# Fitting a minibinder to a strand edge of a SecDF head subdomain protein

An exposed β-strand edge poses two chemical problems at once. Its backbone offers hydrogen bonds only to a partner in the proper register, while the side chains around it, here a mixture of aromatic, aliphatic and charged groups, need a complementary surface. The site in this run belonged to a SecDF P1 head subdomain domain-containing protein from Pedobacter. All the structures and binding effects described here were computed, and none was measured at the bench.

Target sequence: MKALVNTILILIISFGNALSDVPKNKLQSGWYLITDNKTSTSIKLNKSDKVYMIEKEIFISVKSIAHMEVAMERYGNRNNPILNFTLDSDASSKLGSLSSGFNTNRQMGLIINNKLIQVVTIFGEFSGNKISLAGKFTKEELLKLKTSIEDEKH

Starting minibinder, 89 residues: MEEEKEIKVSIKINDKEEDLVIKDKKDEIEIYDSNGKLLAQIKKGEYYFAFIDDDFSKDDMIQVFDKLPSIGFLRVFDDDGNSVIITRR

The predicted pose of the binder on its target:
């Protein structure tokens, strides 16, 4: 049985055994492409029973976020907090190529602190540089996510 | 006085034709069912984005988007926190 281990001892000892030898992996935070390949890494959507498969390589790192802002938007009688990401030009180009490409799985998942926070699906062509996170998040939760991203970027 | 347009469309929800009332206002578009329940609200701006009711789906919004050709792209957030970006092909 192969297992991801997160102890320092197992990190050292497992490195030479052809077994998985990495401590319990800290996924670099950012957007990962979603795949149908069932041999890929599985991850559960936070606050959900839905499970997604992600590609191993990060697609857009949080280091490519140029600006973040928490804002409030009204829907009916509710105020909805939104975390807006402004991407740098390199990440914006990657996002555009995904949305304008012929990739049948035009989905990416945002992973922060090893948690899948949101899945983004793109129908059609998209040339913007902004992604937003909204839904069942409190303002406090979005501010904590923003802080976690800021900490990771340093 | 702000101009408001009312548009009536029919889409399929669960294999049934459902009549919707769309109120196109200066700063937003509101989508109601035939009973007057707010199903979706689209905020106009540099980026159009929508919040949808629990009883309205992202697939329903794709049908509505097809009937509103003046909208270039749309961001829809569901109750799970997922988003869909809908643009013209």
């Amino acid at each position: 049985m192969k297992a991801l281990v997160n102890t320092i001892l197992i990190l050292i000892i497992s490195f030479g055994n052809a077994l998985s030898d990495v401590p319990k992996n800290k996924l670099q935070s950012g957007w990962y492409l979603i795949t149908d390949n069932k041999t890929s890494t599985s991850i559960k959507l936070n606050k959900s029973d839905k499970v997604y498969m992600i590609e191993k390589e990060i697609f857009i790192s949080v280091k490519s976020i140029a600006h973040m802002e928490v804002a409030m938007e009204r829907y009916g009688n509710r105020n909805n907090p939104i975390l807006n990401f402004t991407l740098d030009s390199d990440a914006s180009s990657k996002l555009g190529s995904l949305s304008s490409g012929f990739n049948t799985n035009r989905q990416m998942g945002l992973i922060i602190n090893n948690k899948l926070i949101q899945v983004v699906t793109i129908f059609g062509e998209f040339s913007g540089n902004k992604i937003s996170l909204a839904g069942k998040f409190t303002k406090e939760e979005l501010l904590k996510l923003k802080t976690s991203i800021e900490d990771e970027k340093h | 006085m702000e101009e408001e347009k009312e548009i009536k469309v029919s889409i399929k929800i669960n294999d049934k034709e459902e009549d919707l009332v769309i109120k196109d206002k200066k700063d937003e578009i509101e989508i109601y069912d035939s009973n007057g329940k707010l199903l979706a609200q689209i905020k106009k701006g540099e980026y159009y984005f929508a919040f949808i009711d629990d009883d309205f789906s992202k697939d329903d919004m794709i049908q509505v988007f097809d009937k509103l050709p003046s909208i270039g792209f749309l961001r829809v957030f569901d109750d799970d926190g997922n988003s869909v970006i809908i643009t013209r092909r």

In the starting model, binder strand 7 paired with the target backbone from Val119 to Phe123. Binder strands 5 and 6 laid side chains across the adjoining surface, which included target Tyr75, Phe126, Ser132 and Ala134. Each step altered the best design so far, which I call the template.

## 1. I85M and R88K

Binder Ile85, in strand 7, lay against target Val120, Ile122 and Phe126 and shared backbone hydrogen bonds with Thr121 and Phe123. The binder's loop residue Arg88 only grazed target Glu125. What happened to predicted binding with I85M and R88K was that it went down.

The model no longer placed the binder reliably, and the template stayed. Flexible methionine may brace the paired strand less well than β-branched isoleucine, though the two changes were not separated.

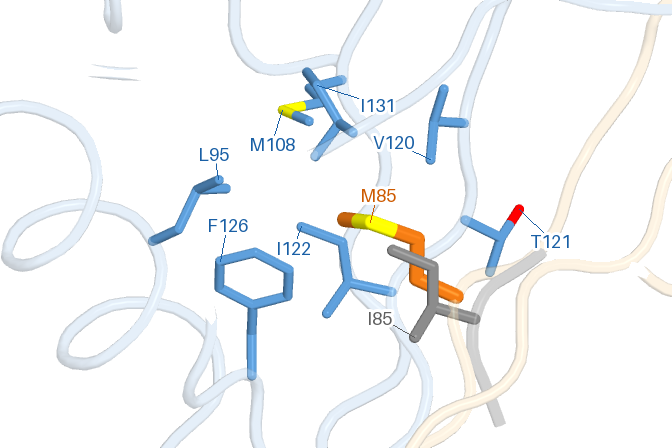
I85M near target Val120, Ile122 and Phe126, with the old side chain in gray, the new one in orange and target residues in blue. The close-ups each come from a single predicted structure, whose polar contacts are dashed; the text counts only contacts that most of the models share.

## 2. F51Y and R88N

Binder Phe51, in strand 5, sat among target Tyr75, Asn80, Ile82 and Ala134, while binder Arg88 was peripheral. Taken together, F51Y and R88N appeared to disfavor binding in the model.

No trustworthy pose emerged, and both were dropped. Burying a tyrosine hydroxyl without a partner could be costly, but the loss of arginine may also have mattered.

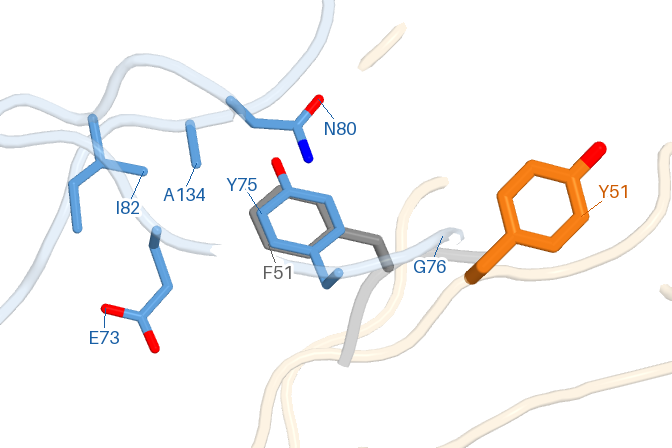
F51Y beside target Tyr75, Asn80, Ile82 and Ala134.

## 3. D53E

Binder Asp53, in a loop, hydrogen-bonded through its backbone to target Tyr75. When D53E was made in this binder, predicted binding stayed put.

The longer side chain reached a salt bridge with target Arg78, but other contacts lapsed, including that of binder Asp80 with target Lys50. Gains and losses may have cancelled, and the template was unchanged.

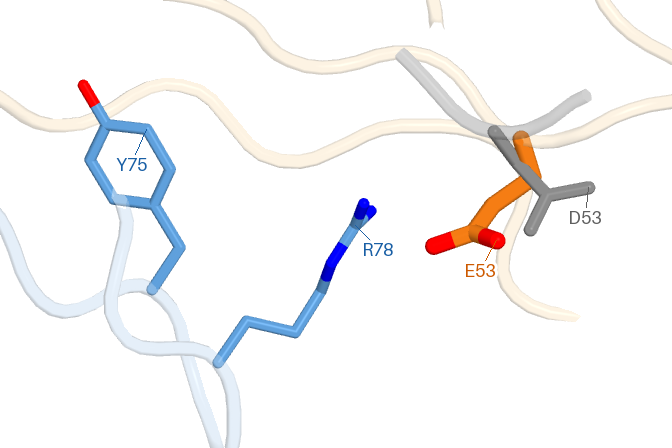
D53E with target Tyr75 and Arg78.

## 4. I85R

This change replaced binder Ile85 alone, in its seat against target Val120, Ile122 and Phe126. If I85R were made, the model suggested, binding would probably be compromised.

The complex had no dependable arrangement, and isoleucine was retained. A charge is hard to bury among such neighbours, and arginine, like methionine, lacks isoleucine's compact, branched shape.

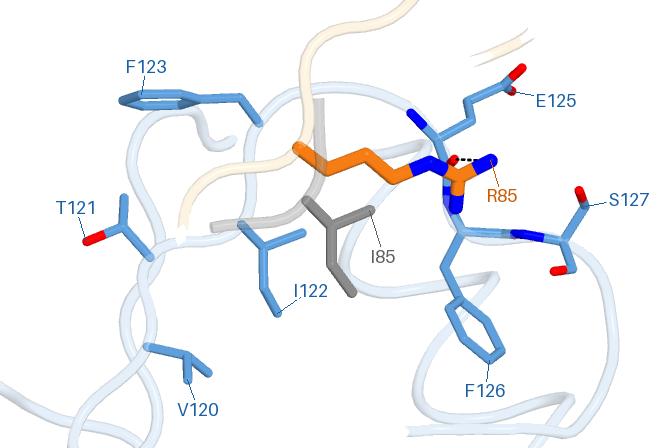
I85R amid target Val120, Ile122, Phe123 and Phe126.

## 5. Q41M

Binder Gln41, in strand 4, rested on target Tyr75. What happened to computed binding with Q41M was that it held about level.

Methionine covered the same ring, although binder Leu38 and Asp53 lost their contacts with it. Either side chain apparently sufficed for this packing, and the template kept glutamine.

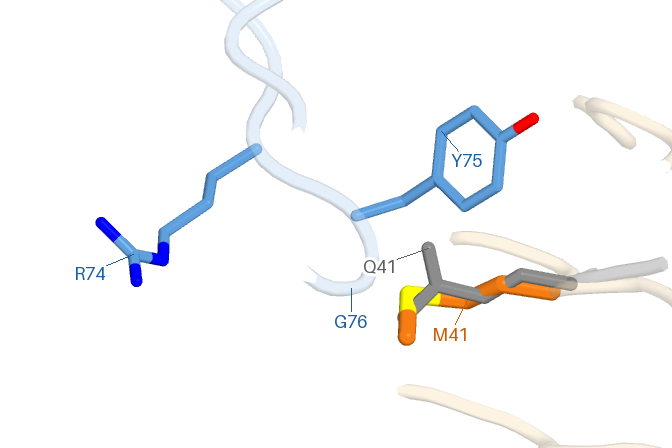
Q41M next to target Arg74, Tyr75 and Gly76.

## 6. F73E and T87S

Binder Phe73, in strand 6, leaned on target Phe126. Binder Thr87, in strand 7, hydrogen-bonded to the backbone of target Phe123 and Glu125 and lay along Gly124 to Phe126. As a pair, F73E and T87S appeared to favor predicted binding, and this design became the template.

Binder Ser87 kept the backbone pairing and the bond to target Glu125, whereas binder Glu73 hardly reached target Phe126. Binder Phe49 traded target Glu73 for Ser132, to which binder Arg75 lost its hydrogen bond. These contacts did not explain the gain, and neither change could be credited alone.

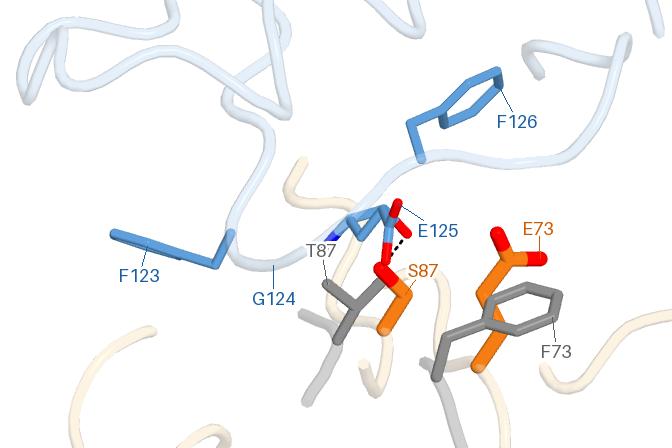
T87S and F73E along target Phe123, Gly124, Glu125 and Phe126.

## 7. R75Q

Binder Arg75, in strand 6, donated a hydrogen bond to the backbone of target Lys130. Once R75Q was made, predicted binding to the target went up sharply, and the change entered the template.

Glutamine lay against target Ser132 and hydrogen-bonded to its backbone. Farther off, target Arg74 gained a salt bridge with binder Glu28 and a bond from binder Gln41 to its backbone, and binder Leu38 returned to target Tyr75. I suspect the shorter, neutral amide let the surfaces settle together while removing a positive charge near target Lys130.

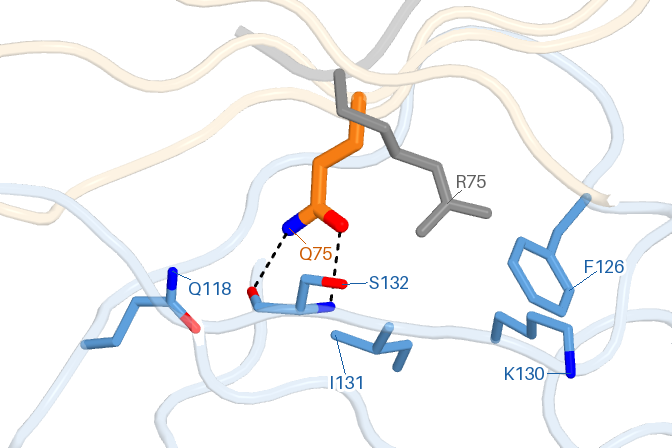
R75Q facing target Lys130, Ile131 and Ser132.

## 8. E28Y

Binder Glu28, in strand 3, held the new salt bridge with target Arg74. Were E28Y made, binding would be expected to remain essentially untouched.

Tyrosine packed against that arginine while binder Glu30 took over the salt bridge, which probably cushioned the change. It was not carried forward.

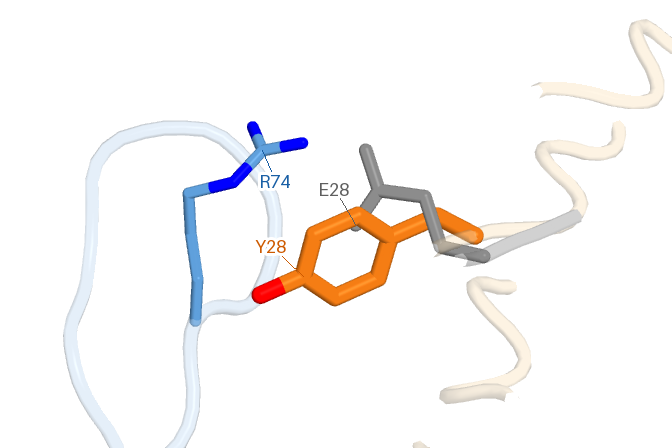
E28Y beside target Arg74.

## 9. Y47H and D78N

Both positions lay in binder loops, Tyr47 against target Lys130 and Asp78 just brushing target Gly135. What happened with Y47H and D78N was that modelled binding went up, and both joined the template.

Histidine stayed against target Lys130 and added a hydrogen bond to Ser132, while binder Asn78 remained marginal. Binder Asn82 also gained packing with target Val119. The histidine bond was the most visible explanation, but removing the aspartate's charge may have contributed.

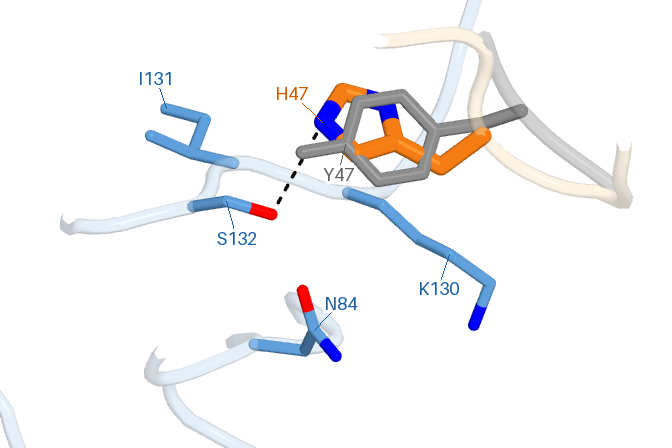
Y47H near target Lys130 and Ser132.

## 10. I31V and F77P

Binder Ile31, in strand 3, had no lasting contact with the target. Binder Phe77, in strand 6, covered target Ser132, Leu133 and Ala134. Taken jointly, I31V and F77P appeared to disfavor predicted binding, so the template stood.

Proline touched only target Ala134, and binder Phe51 and Gln75 lost their packing on target Ala134 and Ser132 respectively. Proline offers little surface and no backbone NH for a sheet, making it the likelier cause, although it was not isolated.

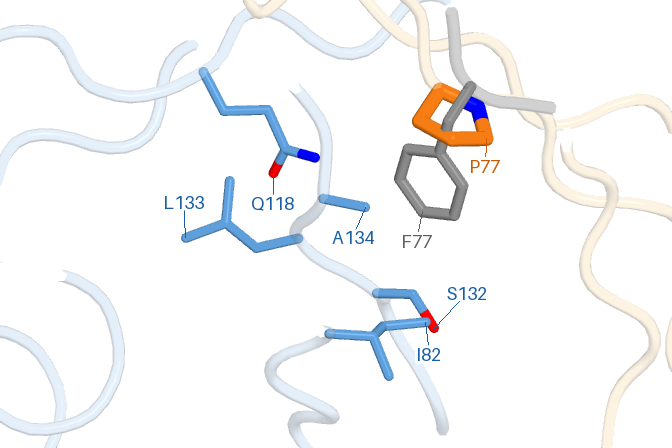
F77P opposite target Ser132, Leu133 and Ala134.

## 11. E46Y and F51R

The binder's loop residue Glu46 formed a salt bridge with target Lys130, and binder Phe51 contacted target Tyr75, Asn80 and Ala134. With E46Y and F51R made in this binder, computed binding went down, and neither was kept.

Tyrosine scarcely met target Lys130, and arginine retained only target Tyr75. The cost could have come from the broken ion pair, the reduced packing, or both.

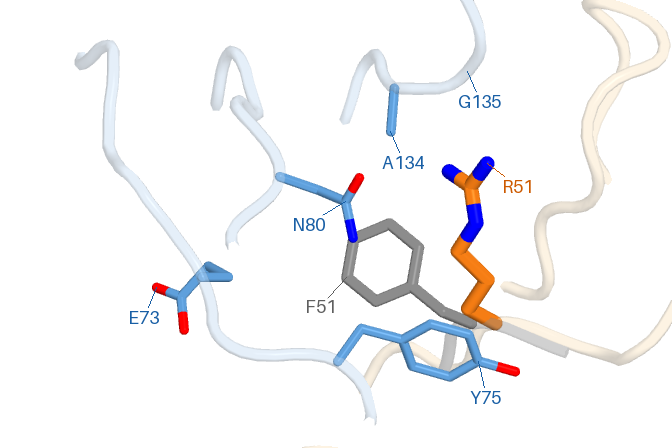
F51R with target Tyr75, Asn80 and Ala134.

## 12. G81N and V84F

Binder Gly81, in the loop before strand 7, skimmed target Gln118, Ala134 and Lys136, and binder Val84, within that strand, met target Phe123. If G81N and V84F were made, binding would probably be severely compromised, according to the model.

The binder shifted, bringing its Asn81 loosely near target Leu45, Asn46 and Ile117 and its Phe84 into faint contact with target Val120. Binder Arg89 found a salt bridge with target Glu125, but binder Gln41 and His47 lost hydrogen bonds. Added bulk at either position may have prevented the original seating. The template was retained.

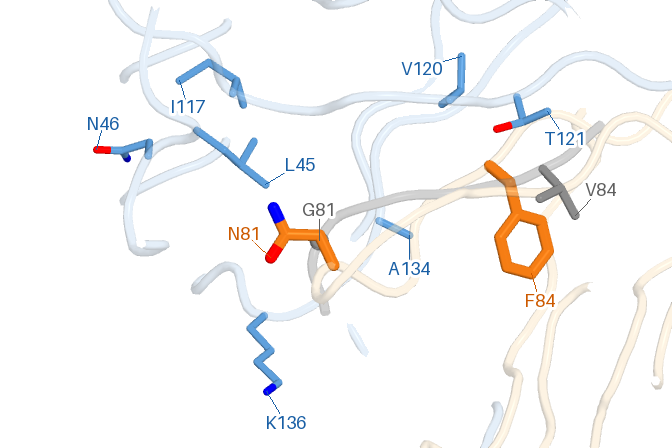
G81N and V84F with target Leu45, Asn46, Ile117 and Val120.

## 13. F77P and V84L

In the template, binder Phe77 spanned target Ser132 to Ala134, and binder Val84 touched target Phe123. In combination, F77P and V84L appeared to disfavor modelled binding and were set aside.

Leucine reached both target Thr121 and Phe123, but proline again kept only Ala134. The neighbouring losses seen in step 10 recurred with a different companion change, which strengthened the case against proline.

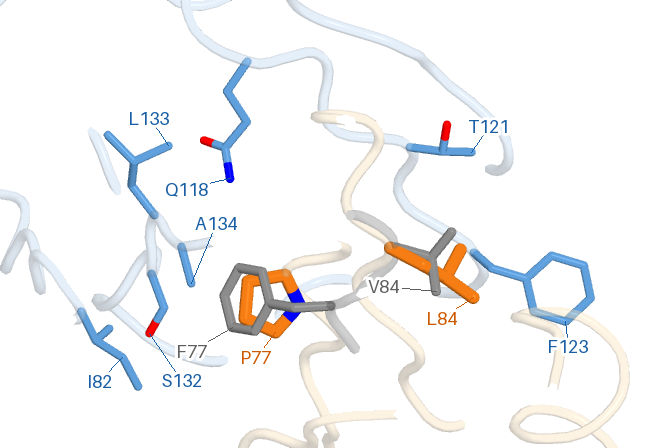
F77P and V84L near target Thr121, Phe123, Ser132 and Ala134.

## 14. I86E

Binder Ile86, in strand 7, made only glancing contact with target Phe123. When I86E was made, predicted binding fell steeply, and the template kept isoleucine.

Glutamate touched that ring just as lightly, but binder Ile62 lost its packing there, as did binder Ser87 on target Glu125. The effect was probably indirect: isoleucine may support the binder's own fold, holding strand 7 and helix 1 in place as a carboxylate could not.

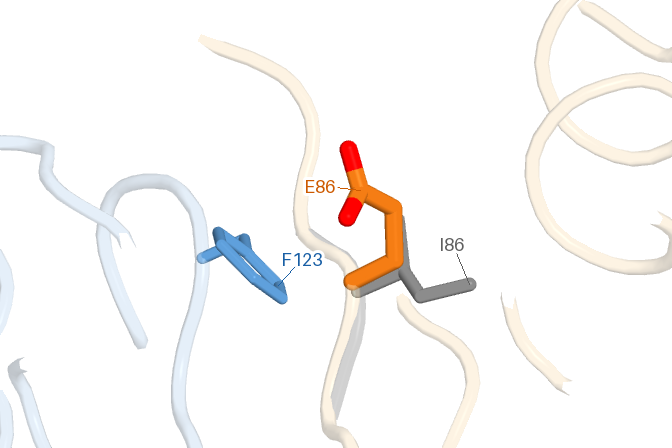
I86E beside target Phe123.

## 15. L38F and D79H

In the binder's loops, Leu38 lay on target Tyr75 and Asp79 formed a salt bridge with target Arg78. What happened to predicted binding with L38F and D79H was that it stayed about the same, as did the template's rank, so neither was adopted.

Phenylalanine covered target Tyr75 and Gly76, while histidine gave up the salt bridge and merely grazed target Lys136. The effects may have offset each other, or both may have been small.

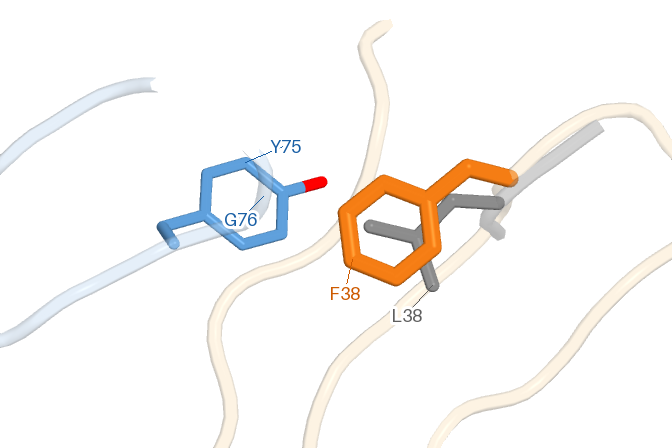
L38F next to target Tyr75 and Gly76.

## 16. E46T and F51E

Binder Glu46 paired with target Lys130, and binder Phe51 nestled among target Tyr75, Asn80 and Ala134. Were E46T and F51E made, binding would be expected to suffer, and the template stood.

Threonine hardly reached target Lys130, and the new glutamate kept only target Tyr75. Opposite charges at binder position 51 had thus shed the same contacts, suggesting a need for a nonpolar ring, although both steps also removed binder Glu46.

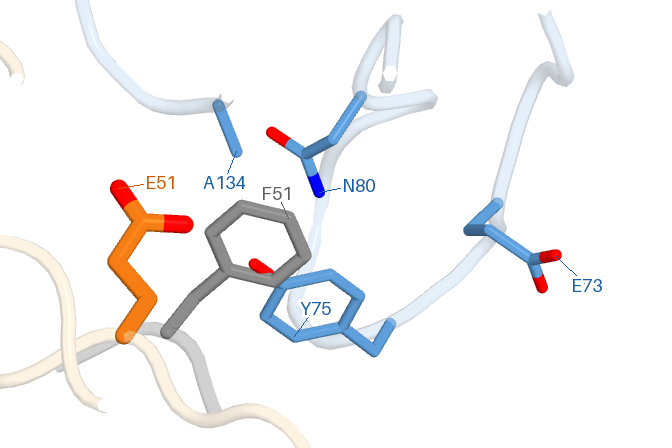
F51E among target Glu73, Tyr75, Asn80 and Ala134.

## The resulting design and what the target wants

The best design was the template from step 9, carrying Y47H, F73E, R75Q, D78N and T87S. It was predicted to bind far better than the start, with a confidently modelled interface.

Final sequence: MEEEKEIKVSIKINDKEEDLVIKDKKDEIEIYDSNGKLLAQIKKGEHYFAFIDDDFSKDDMIQVFDKLPSIGELQVFNDDGNSVIISRR

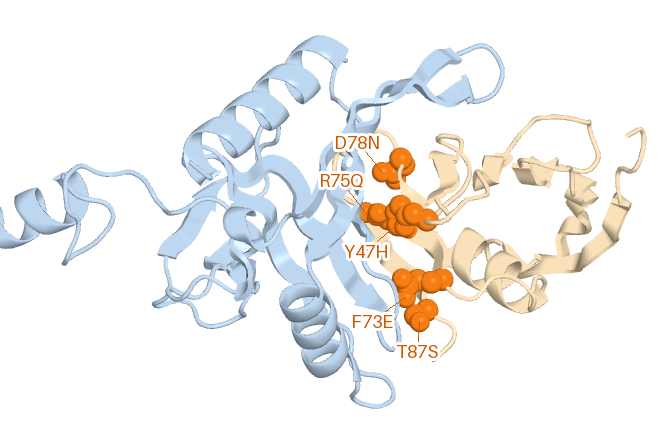
The final complex, with the target in pale blue, the binder in pale orange and side chains that differ from the start as orange spheres.

The predictions favored a binder strand whose Ser83, Ile85 and Ser87 paired with the backbone of target Val119, Thr121 and Phe123. Branched hydrophobic side chains suited its middle: Ile85 against target Val120 and Phe126, Val84 against target Phe123, and Ile86, probably as internal support. Alongside, the models favored plain aromatic rings at binder positions 51 and 77, together covering target Tyr75, Asn80 and Ser132 to Ala134.

Around target Ser132, they favored moderately sized hydrogen-bonding groups. Binder Gln75 gave the only gain traced to a single change, while His47 arrived together with Asn78. Binder Glu46 complemented target Lys130, and in the final model binder Glu73, introduced with Ser87, lay on target Phe126 and hydrogen-bonded to Ser127 and Gly128. Binder positions 28, 38, 41, 53 and 79 tolerated the changes tried.

The predictions argued most directly against arginine at binder position 85 and glutamate at 86. On the less certain evidence of paired changes, they also discouraged methionine at 85, proline at 77, a hydroxyl or charge at 51, loss of the acid at 46, and added bulk at 81 and 84 together.